Side-chain swaps in an antibody Fv modelled against a Streptomyces plasmid stabilization protein

Target, plasmid stabilization protein from Streptomyces: MSAYRITFSAQARADLLALGELLAQEVLVGITAELGTDPHGGTSIERPLGGGPWDRVAFVAGWATVRYLVSEGPGIDPPVITVIRVIP

Starting Fv, with VH and VL each numbered sequentially: VH: EVQLVQSGAEVKKPGESLKISCKGSGYTFTNHGIAWVRQMPGKGLEWMGMIDPDDSATRYSPSFQGQVTISADKSITTAYLQWSSLKASDTAMYYCARILNRFALILDYWGQGTLVTVSS VL: DIVMTQTPLSSPVTLGQPASISCRSSQSLLHSSGDTGLSWLQQRPGQPPRLLIYKASTRASGVPDRFSGSGAGTDFTLKISRVEAEDVGVYYCMQGLKPPVTFGGGTKVEIK

All structures and all effects on binding described here came from computation, and none was measured in an experiment.

The first step combined VH p.Phe103Leu and VH p.Ala104Met in CDR-H3 and was predicted to be helpful. VH Phe103 had made no stable contact, whereas leucine lay against target Ile45, Val57, Ala58 and Phe59, a nonpolar patch suited to an aliphatic side chain. VH residue 104 had no stable contact before or after. The contacts pointed to the leucine, but the swaps were not tested separately, and both entered the reference, the best design so far.

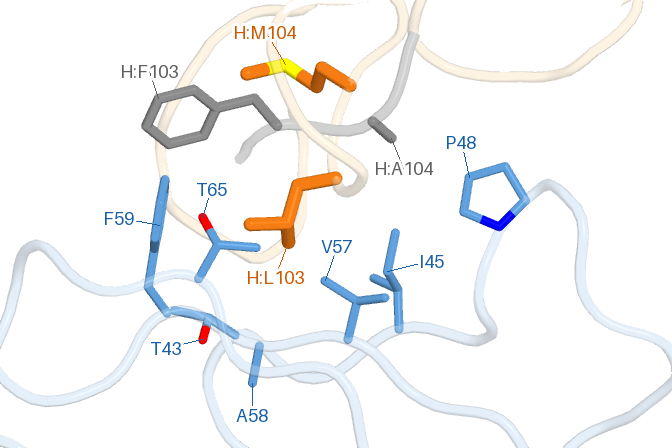
VH p.Phe103Leu and p.Ala104Met with target Ile45, Val57, Ala58 and Phe59, showing old side chains in gray, new ones in orange and target residues in blue. Throughout, dashed lines are the polar contacts of just the one model drawn; the text goes by what most predictions agree on, which may be fewer bonds.

Pairing VH p.Asp55Glu in CDR-H2 with VH p.Leu105Tyr in CDR-H3 was predicted to be very harmful. VH Asp55 had formed salt bridges with target Arg47 and Arg67, and VH Leu105 had rested on target Pro48. The variant could not be placed reliably on the target. Since the charge was preserved, added length or bulk may have been responsible, at either position.

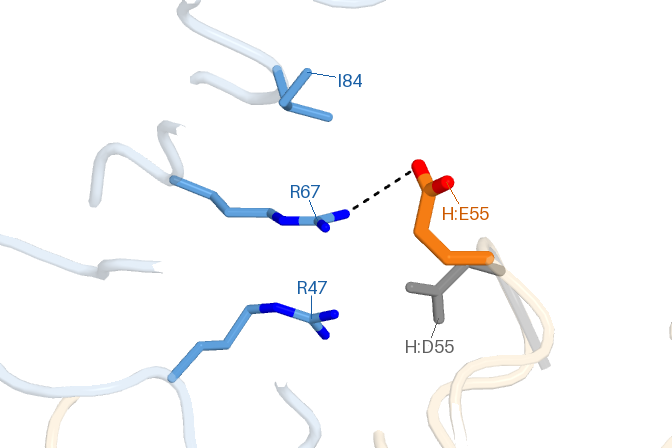
VH p.Asp55Glu with target Arg47, Arg67 and Ile84.

In CDR-H1, VH p.Asn31Ile was predicted to be strongly harmful. Isoleucine kept the contact with target Ile87 but could not reproduce the asparagine's hydrogen bond to target Arg85. Neighbouring VH Thr30 also exchanged its backbone hydrogen bond to that arginine for a side-chain one. The position appeared to need a polar group as well as packing.

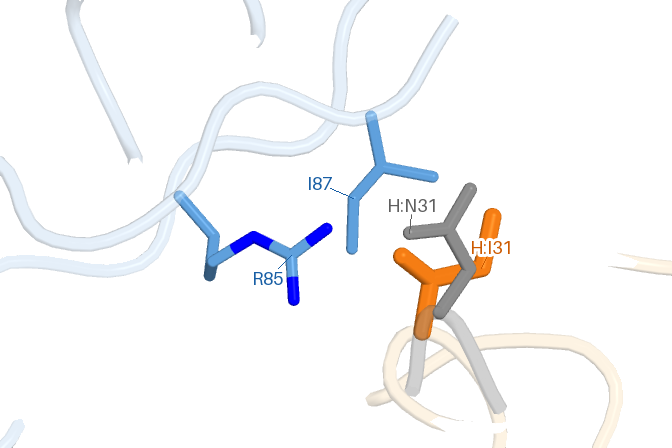
VH p.Asn31Ile beside target Arg85 and Ile87.

The next step, VH p.Leu103Asn in CDR-H3, was predicted to be very harmful. Leucine had nestled against target Ile45, Val57, Ala58 and Phe59, which asparagine only grazed. The two side chains are similar in size, so the likely cost was placing a polar amide on a nonpolar surface.

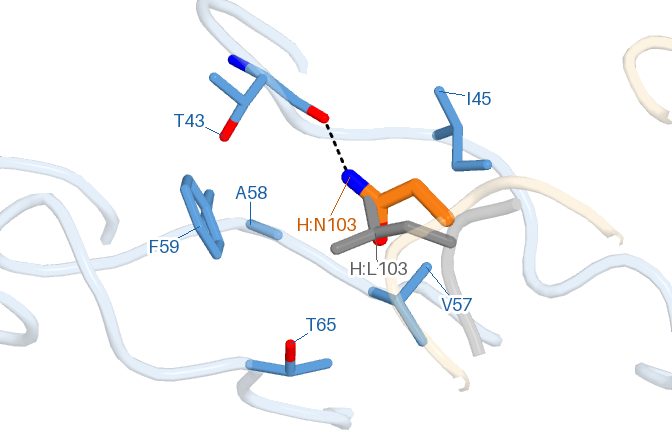
VH p.Leu103Asn with target Ile45, Val57, Ala58 and Phe59.

A charge reversal in CDR-H3, VH p.Arg102Asp, was predicted to be helpful and was carried forward. The arginine had touched target Val57 while holding its positive charge near target Arg47 and Arg85. Aspartate lay against target Pro48 and Val57 without forming a salt bridge, which suggested that relief of repulsion mattered more than any new attraction.

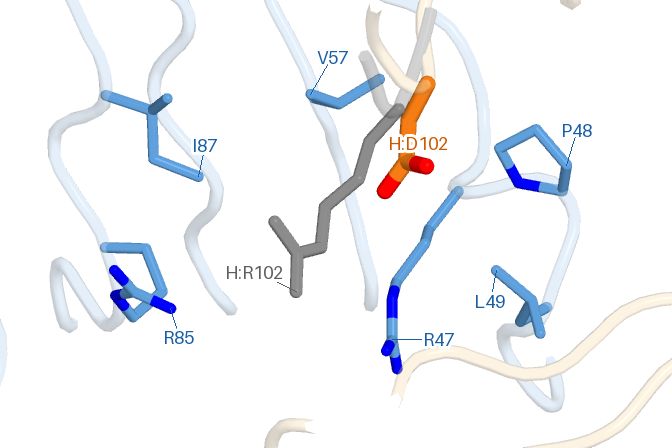
VH p.Arg102Asp with target Arg47, Pro48, Val57 and Arg85.

Introducing an acid into CDR-H2 with VH p.Ala57Glu was predicted to be markedly harmful. Both side chains contacted target Leu49, but in the variant VH Asp102 lost its contacts with target Pro48 and Val57, and VH Leu103 lost target Ile45. A larger, charged group probably fitted poorly beside the target leucine and disturbed the seating of CDR-H3.

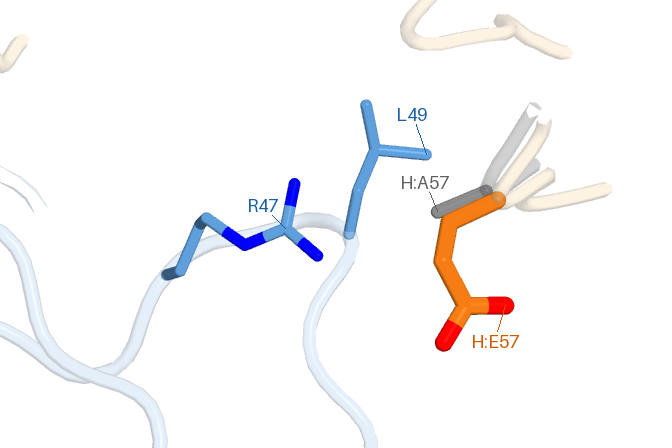
VH p.Ala57Glu beside target Arg47 and Leu49.

VH p.Gly33Tyr, in CDR-H1, was predicted to be helpful and became part of the reference. Where glycine had offered no stable contact, tyrosine covered target Pro48 and Leu49. VH Arg59 also gained contact with target Leu49, while VH Asp102 lost target Pro48. Aromatic rings pair well with proline and leucine, so fuller coverage of this target loop plausibly explained the gain.

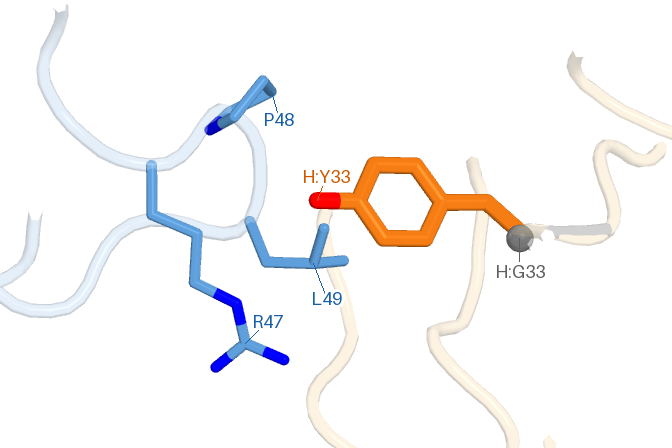
VH p.Gly33Tyr with target Arg47, Pro48 and Leu49.

Together, VH p.Arg59Trp in CDR-H2 and VL p.Pro99Thr in CDR-L3 were predicted to be very harmful. In the reference, VH Arg59 hydrogen-bonded to the backbone of target Pro48 and leaned on target Leu49, while VL Pro99 also met target Pro48. Modelling gave no trustworthy arrangement for the variant. The bulky indole may have crowded the loop, but its effect could not be separated from that of the threonine.

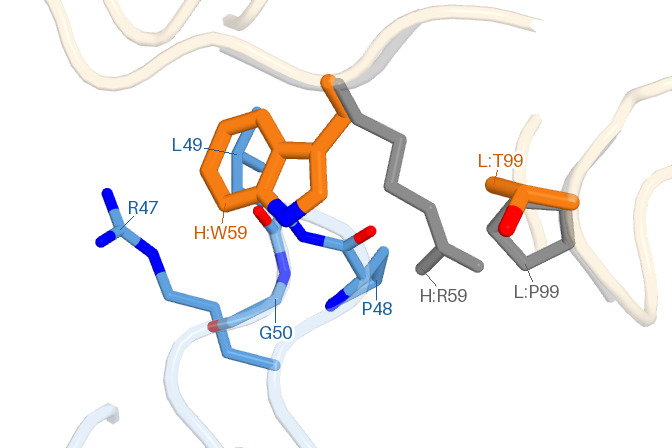
VH p.Arg59Trp and VL p.Pro99Thr, overlaid on the reference pose, with target Pro48 and Leu49.

The CDR-H3 swap VH p.Asn101Thr was predicted to be harmless but brought no gain, so the reference stood. Asparagine had contacted target Ile87 and hydrogen-bonded to the backbone of target Pro88, whereas threonine merely brushed target Thr65. Those contacts at the end of the target chain therefore seemed dispensable.

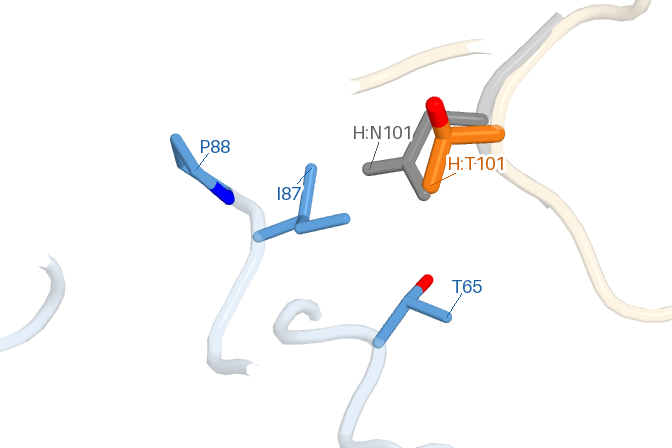
VH p.Asn101Thr with target Thr65, Ile87 and Pro88.

In CDR-L3, VL p.Pro99Ala was predicted to be neutral and was not retained. Alanine gave up the proline's contact with target Pro48, and VH Asn101 gained a hydrogen bond to target Thr65. Either the proline contributed little or the new bond offset its loss.

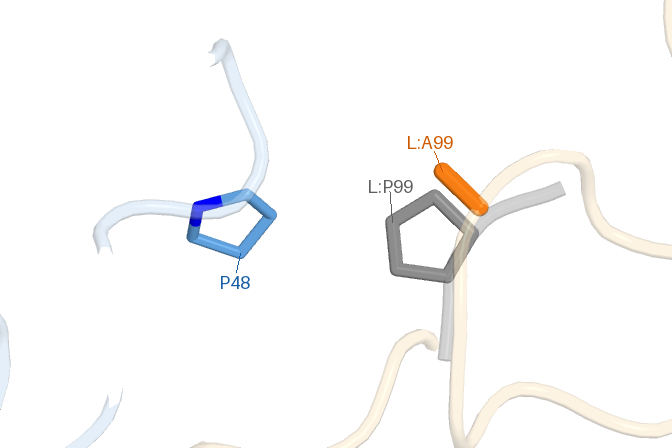
VL p.Pro99Ala beside target Pro48.

A step combining VH p.Asp52Ile in CDR-H2 with VH p.Asp102Phe in CDR-H3 was predicted to be severely harmful. VH Asp52 had formed a salt bridge with target Arg47 and touched target Leu49, while VH Asp102 by then only skimmed target Phe59 and Thr65. No dependable model of the complex emerged. Removal of the salt-bridging acid was a plausible cause, although the added ring could also have contributed.

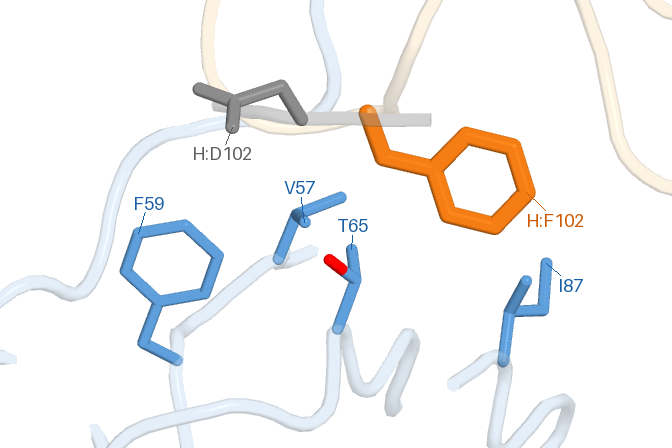
VH p.Asp102Phe, overlaid on the reference pose, with target Val57, Phe59, Thr65 and Ile87.

VH p.Asn101Ser in CDR-H3 was predicted to be harmless, leaving the reference unchanged. Serine lost the asparagine's interactions with target Ile87 and Pro88 and made only glancing contact with target Phe59 and Thr65. As with threonine, a small polar residue seemed to serve about equally well.

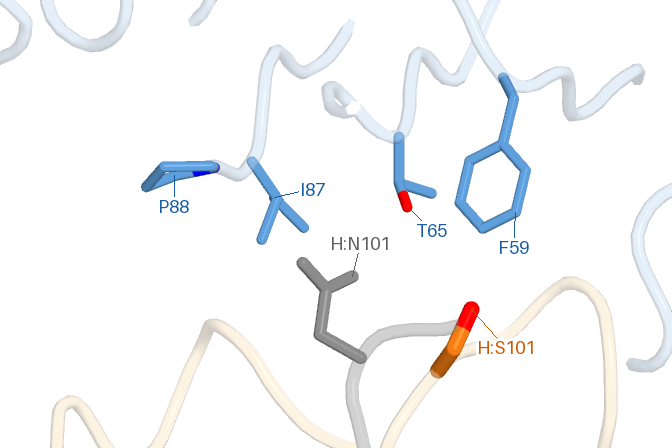
VH p.Asn101Ser with target Phe59, Thr65, Ile87 and Pro88.

Enlarging a CDR-H2 side chain through VH p.Ala57Trp was predicted to be very harmful. Alanine had sat against target Leu49, and with tryptophan the position of the Fv on the target became uncertain. Glutamate and tryptophan differ chemically but are both much larger than alanine, so limited room was the simplest inference covering both.

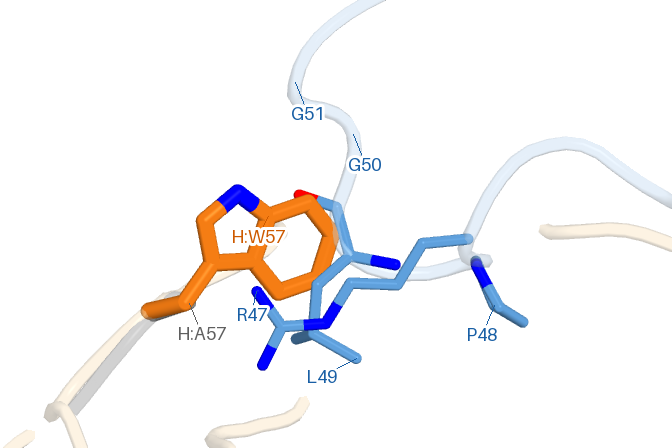
VH p.Ala57Trp, overlaid on the reference pose, with target Arg47 through Gly51.

For VH p.Arg59Asn in CDR-H2, the predicted effect was neutral, and arginine stayed in the reference. Asparagine preserved both the hydrogen bond to the backbone of target Pro48 and the contact with target Leu49, suggesting that a positive charge was unnecessary. Elsewhere, VH Tyr33 and Leu105 ceased to pack against target Pro48, as did VH Asp54 against target Arg85, without evident net cost.

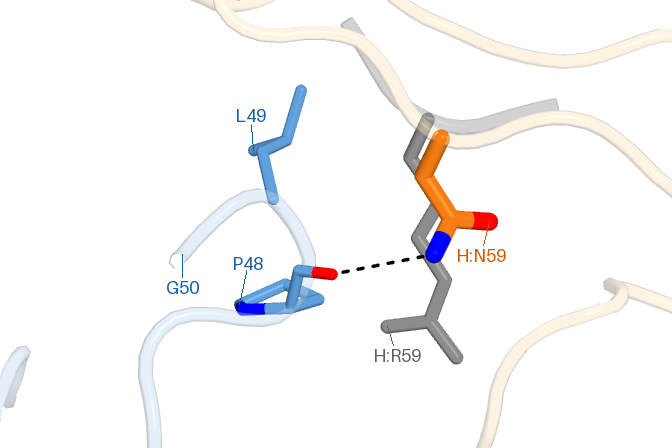
VH p.Arg59Asn with target Pro48, Leu49 and Gly50.

The conservative CDR-H3 swap VH p.Leu103Met was predicted to be harmless, with no advantage to carry forward. Methionine covered the same target residues as leucine, namely Thr43, Ile45, Val57, Ala58 and Phe59, and VL Ser33 gained contact with target Phe59. The patch appeared to accept either of these nonpolar, nonaromatic side chains.

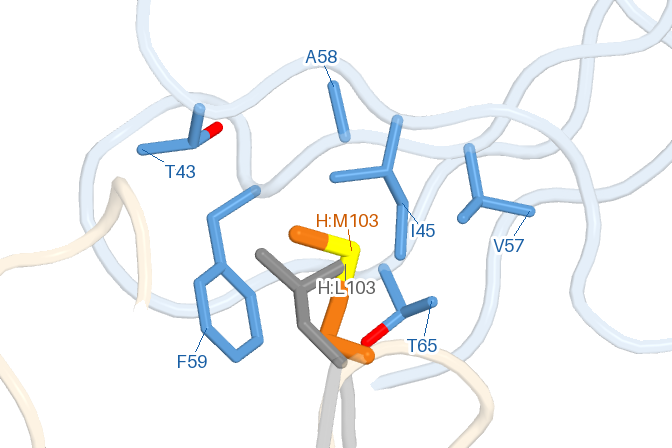
VH p.Leu103Met with target Thr43, Ile45, Val57, Ala58 and Phe59.

Removing a CDR-H3 charge with VH p.Asp102Ala was predicted to be helpful, and the variant became the reference. Aspartate had been in only marginal contact with target Phe59 and Thr65, whereas alanine settled against target Pro48 and Val57. In addition, VH Leu103 reached target Thr65 and VL Ser33 reached target Phe59. A methyl group probably suited these nonpolar neighbours better than either charge, consistent with the earlier benefit of aspartate having come from removing arginine.

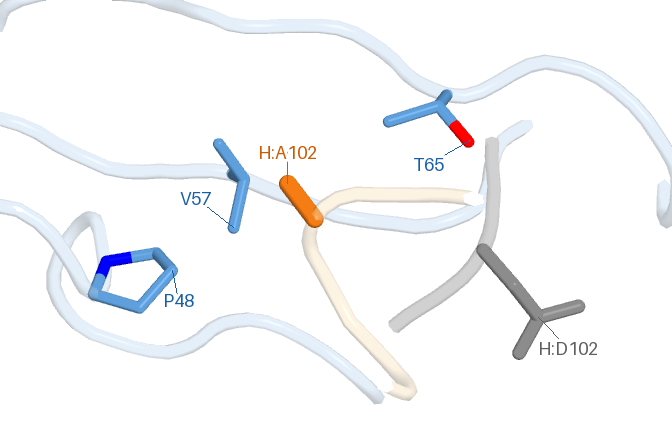
VH p.Asp102Ala, with the previous binder overlaid on the new pose, beside target Pro48, Val57 and Thr65.

VH p.Asp55Trp in CDR-H2 and VH p.Leu105Val in CDR-H3 were jointly predicted to be very harmful. The variant had no reliably modelled binding mode. VH Asp55 had been paired with target Arg47 and Arg67, while VH Leu105 now scarcely reached target Pro48. Replacement of the acid was thus the likelier cause, though this step did not isolate it.

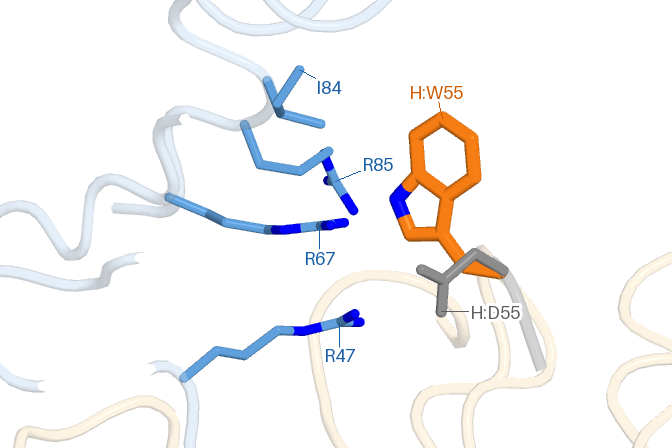
VH p.Asp55Trp, overlaid on the reference pose, with target Arg47, Arg67, Ile84 and Arg85.

On its own, VH p.Asp55Asn in CDR-H2 was predicted to be strongly harmful. The salt bridges to target Arg47 and Arg67 gave way to faint contact with target Arg47 and Leu49. VH Tyr33 gained a hydrogen bond to target Arg47, but target Arg85 lost its bond to the VH Thr30 backbone and its packing with VH Asp54, and VH Met50 left target Pro48. Because asparagine closely matches aspartate in shape, the result argued that the negative charge itself mattered.

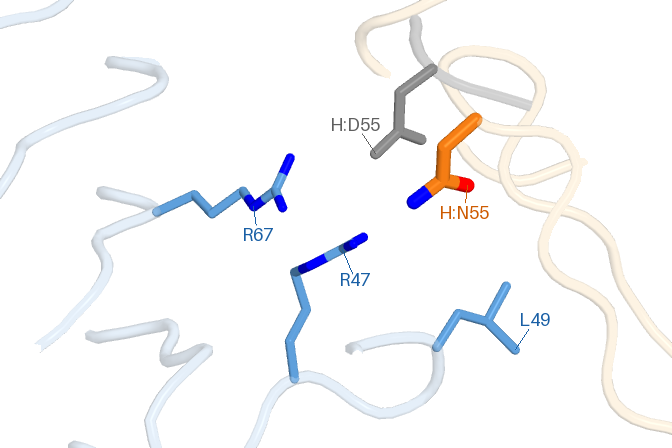
VH p.Asp55Asn with target Arg47, Leu49 and Arg67.

The best design overall differed from the start by VH p.Gly33Tyr, p.Arg102Ala, p.Phe103Leu and p.Ala104Met, with VL unchanged. It was predicted to bind far better than the starting Fv, and its interface was modelled with confidence.

Final Fv: VH: EVQLVQSGAEVKKPGESLKISCKGSGYTFTNHYIAWVRQMPGKGLEWMGMIDPDDSATRYSPSFQGQVTISADKSITTAYLQWSSLKASDTAMYYCARILNALMLILDYWGQGTLVTVSS VL: DIVMTQTPLSSPVTLGQPASISCRSSQSLLHSSGDTGLSWLQQRPGQPPRLLIYKASTRASGVPDRFSGSGAGTDFTLKISRVEAEDVGVYYCMQGLKPPVTFGGGTKVEIK

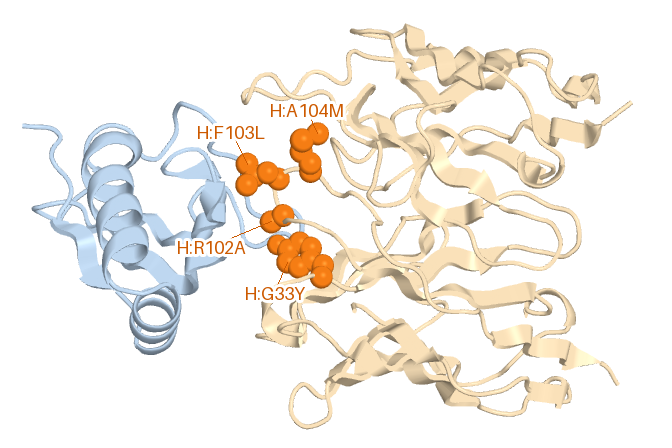
The whole final complex, with the target in pale blue, the Fv in pale orange and the side chains that differ from the start as orange spheres.

Overall, the predictions favored a binder that met the target's arginines with acidic and polar groups and its nonpolar surfaces with well-sized hydrophobic ones, mostly from VH. In CDR-H2, VH Asp55 paired with target Arg47 and Arg67, VH Asp52 with target Arg47, and VH Asp54 with target Arg85, although only Asp55 was tested alone. VH position 31 favored asparagine, which could hydrogen-bond to target Arg85. The target patch of Ile45, Val57, Ala58 and Phe59 was best served by leucine or methionine at VH 103, next to a small, uncharged alanine at VH 102. The target loop at Pro48 and Leu49 favored tyrosine at VH 33 and alanine at VH 57, and accepted either arginine or asparagine as a hydrogen-bond donor at VH 59. VH 101 and VL 99 tolerated the small residues tried singly, and no separate benefit was established for VH Met104.

The predictions disfavored neutralizing VH Asp55, removing the polar group at VH 31, enlarging VH Ala57, putting a polar amide at VH 103, and holding a positive charge at VH 102 near the target's arginines.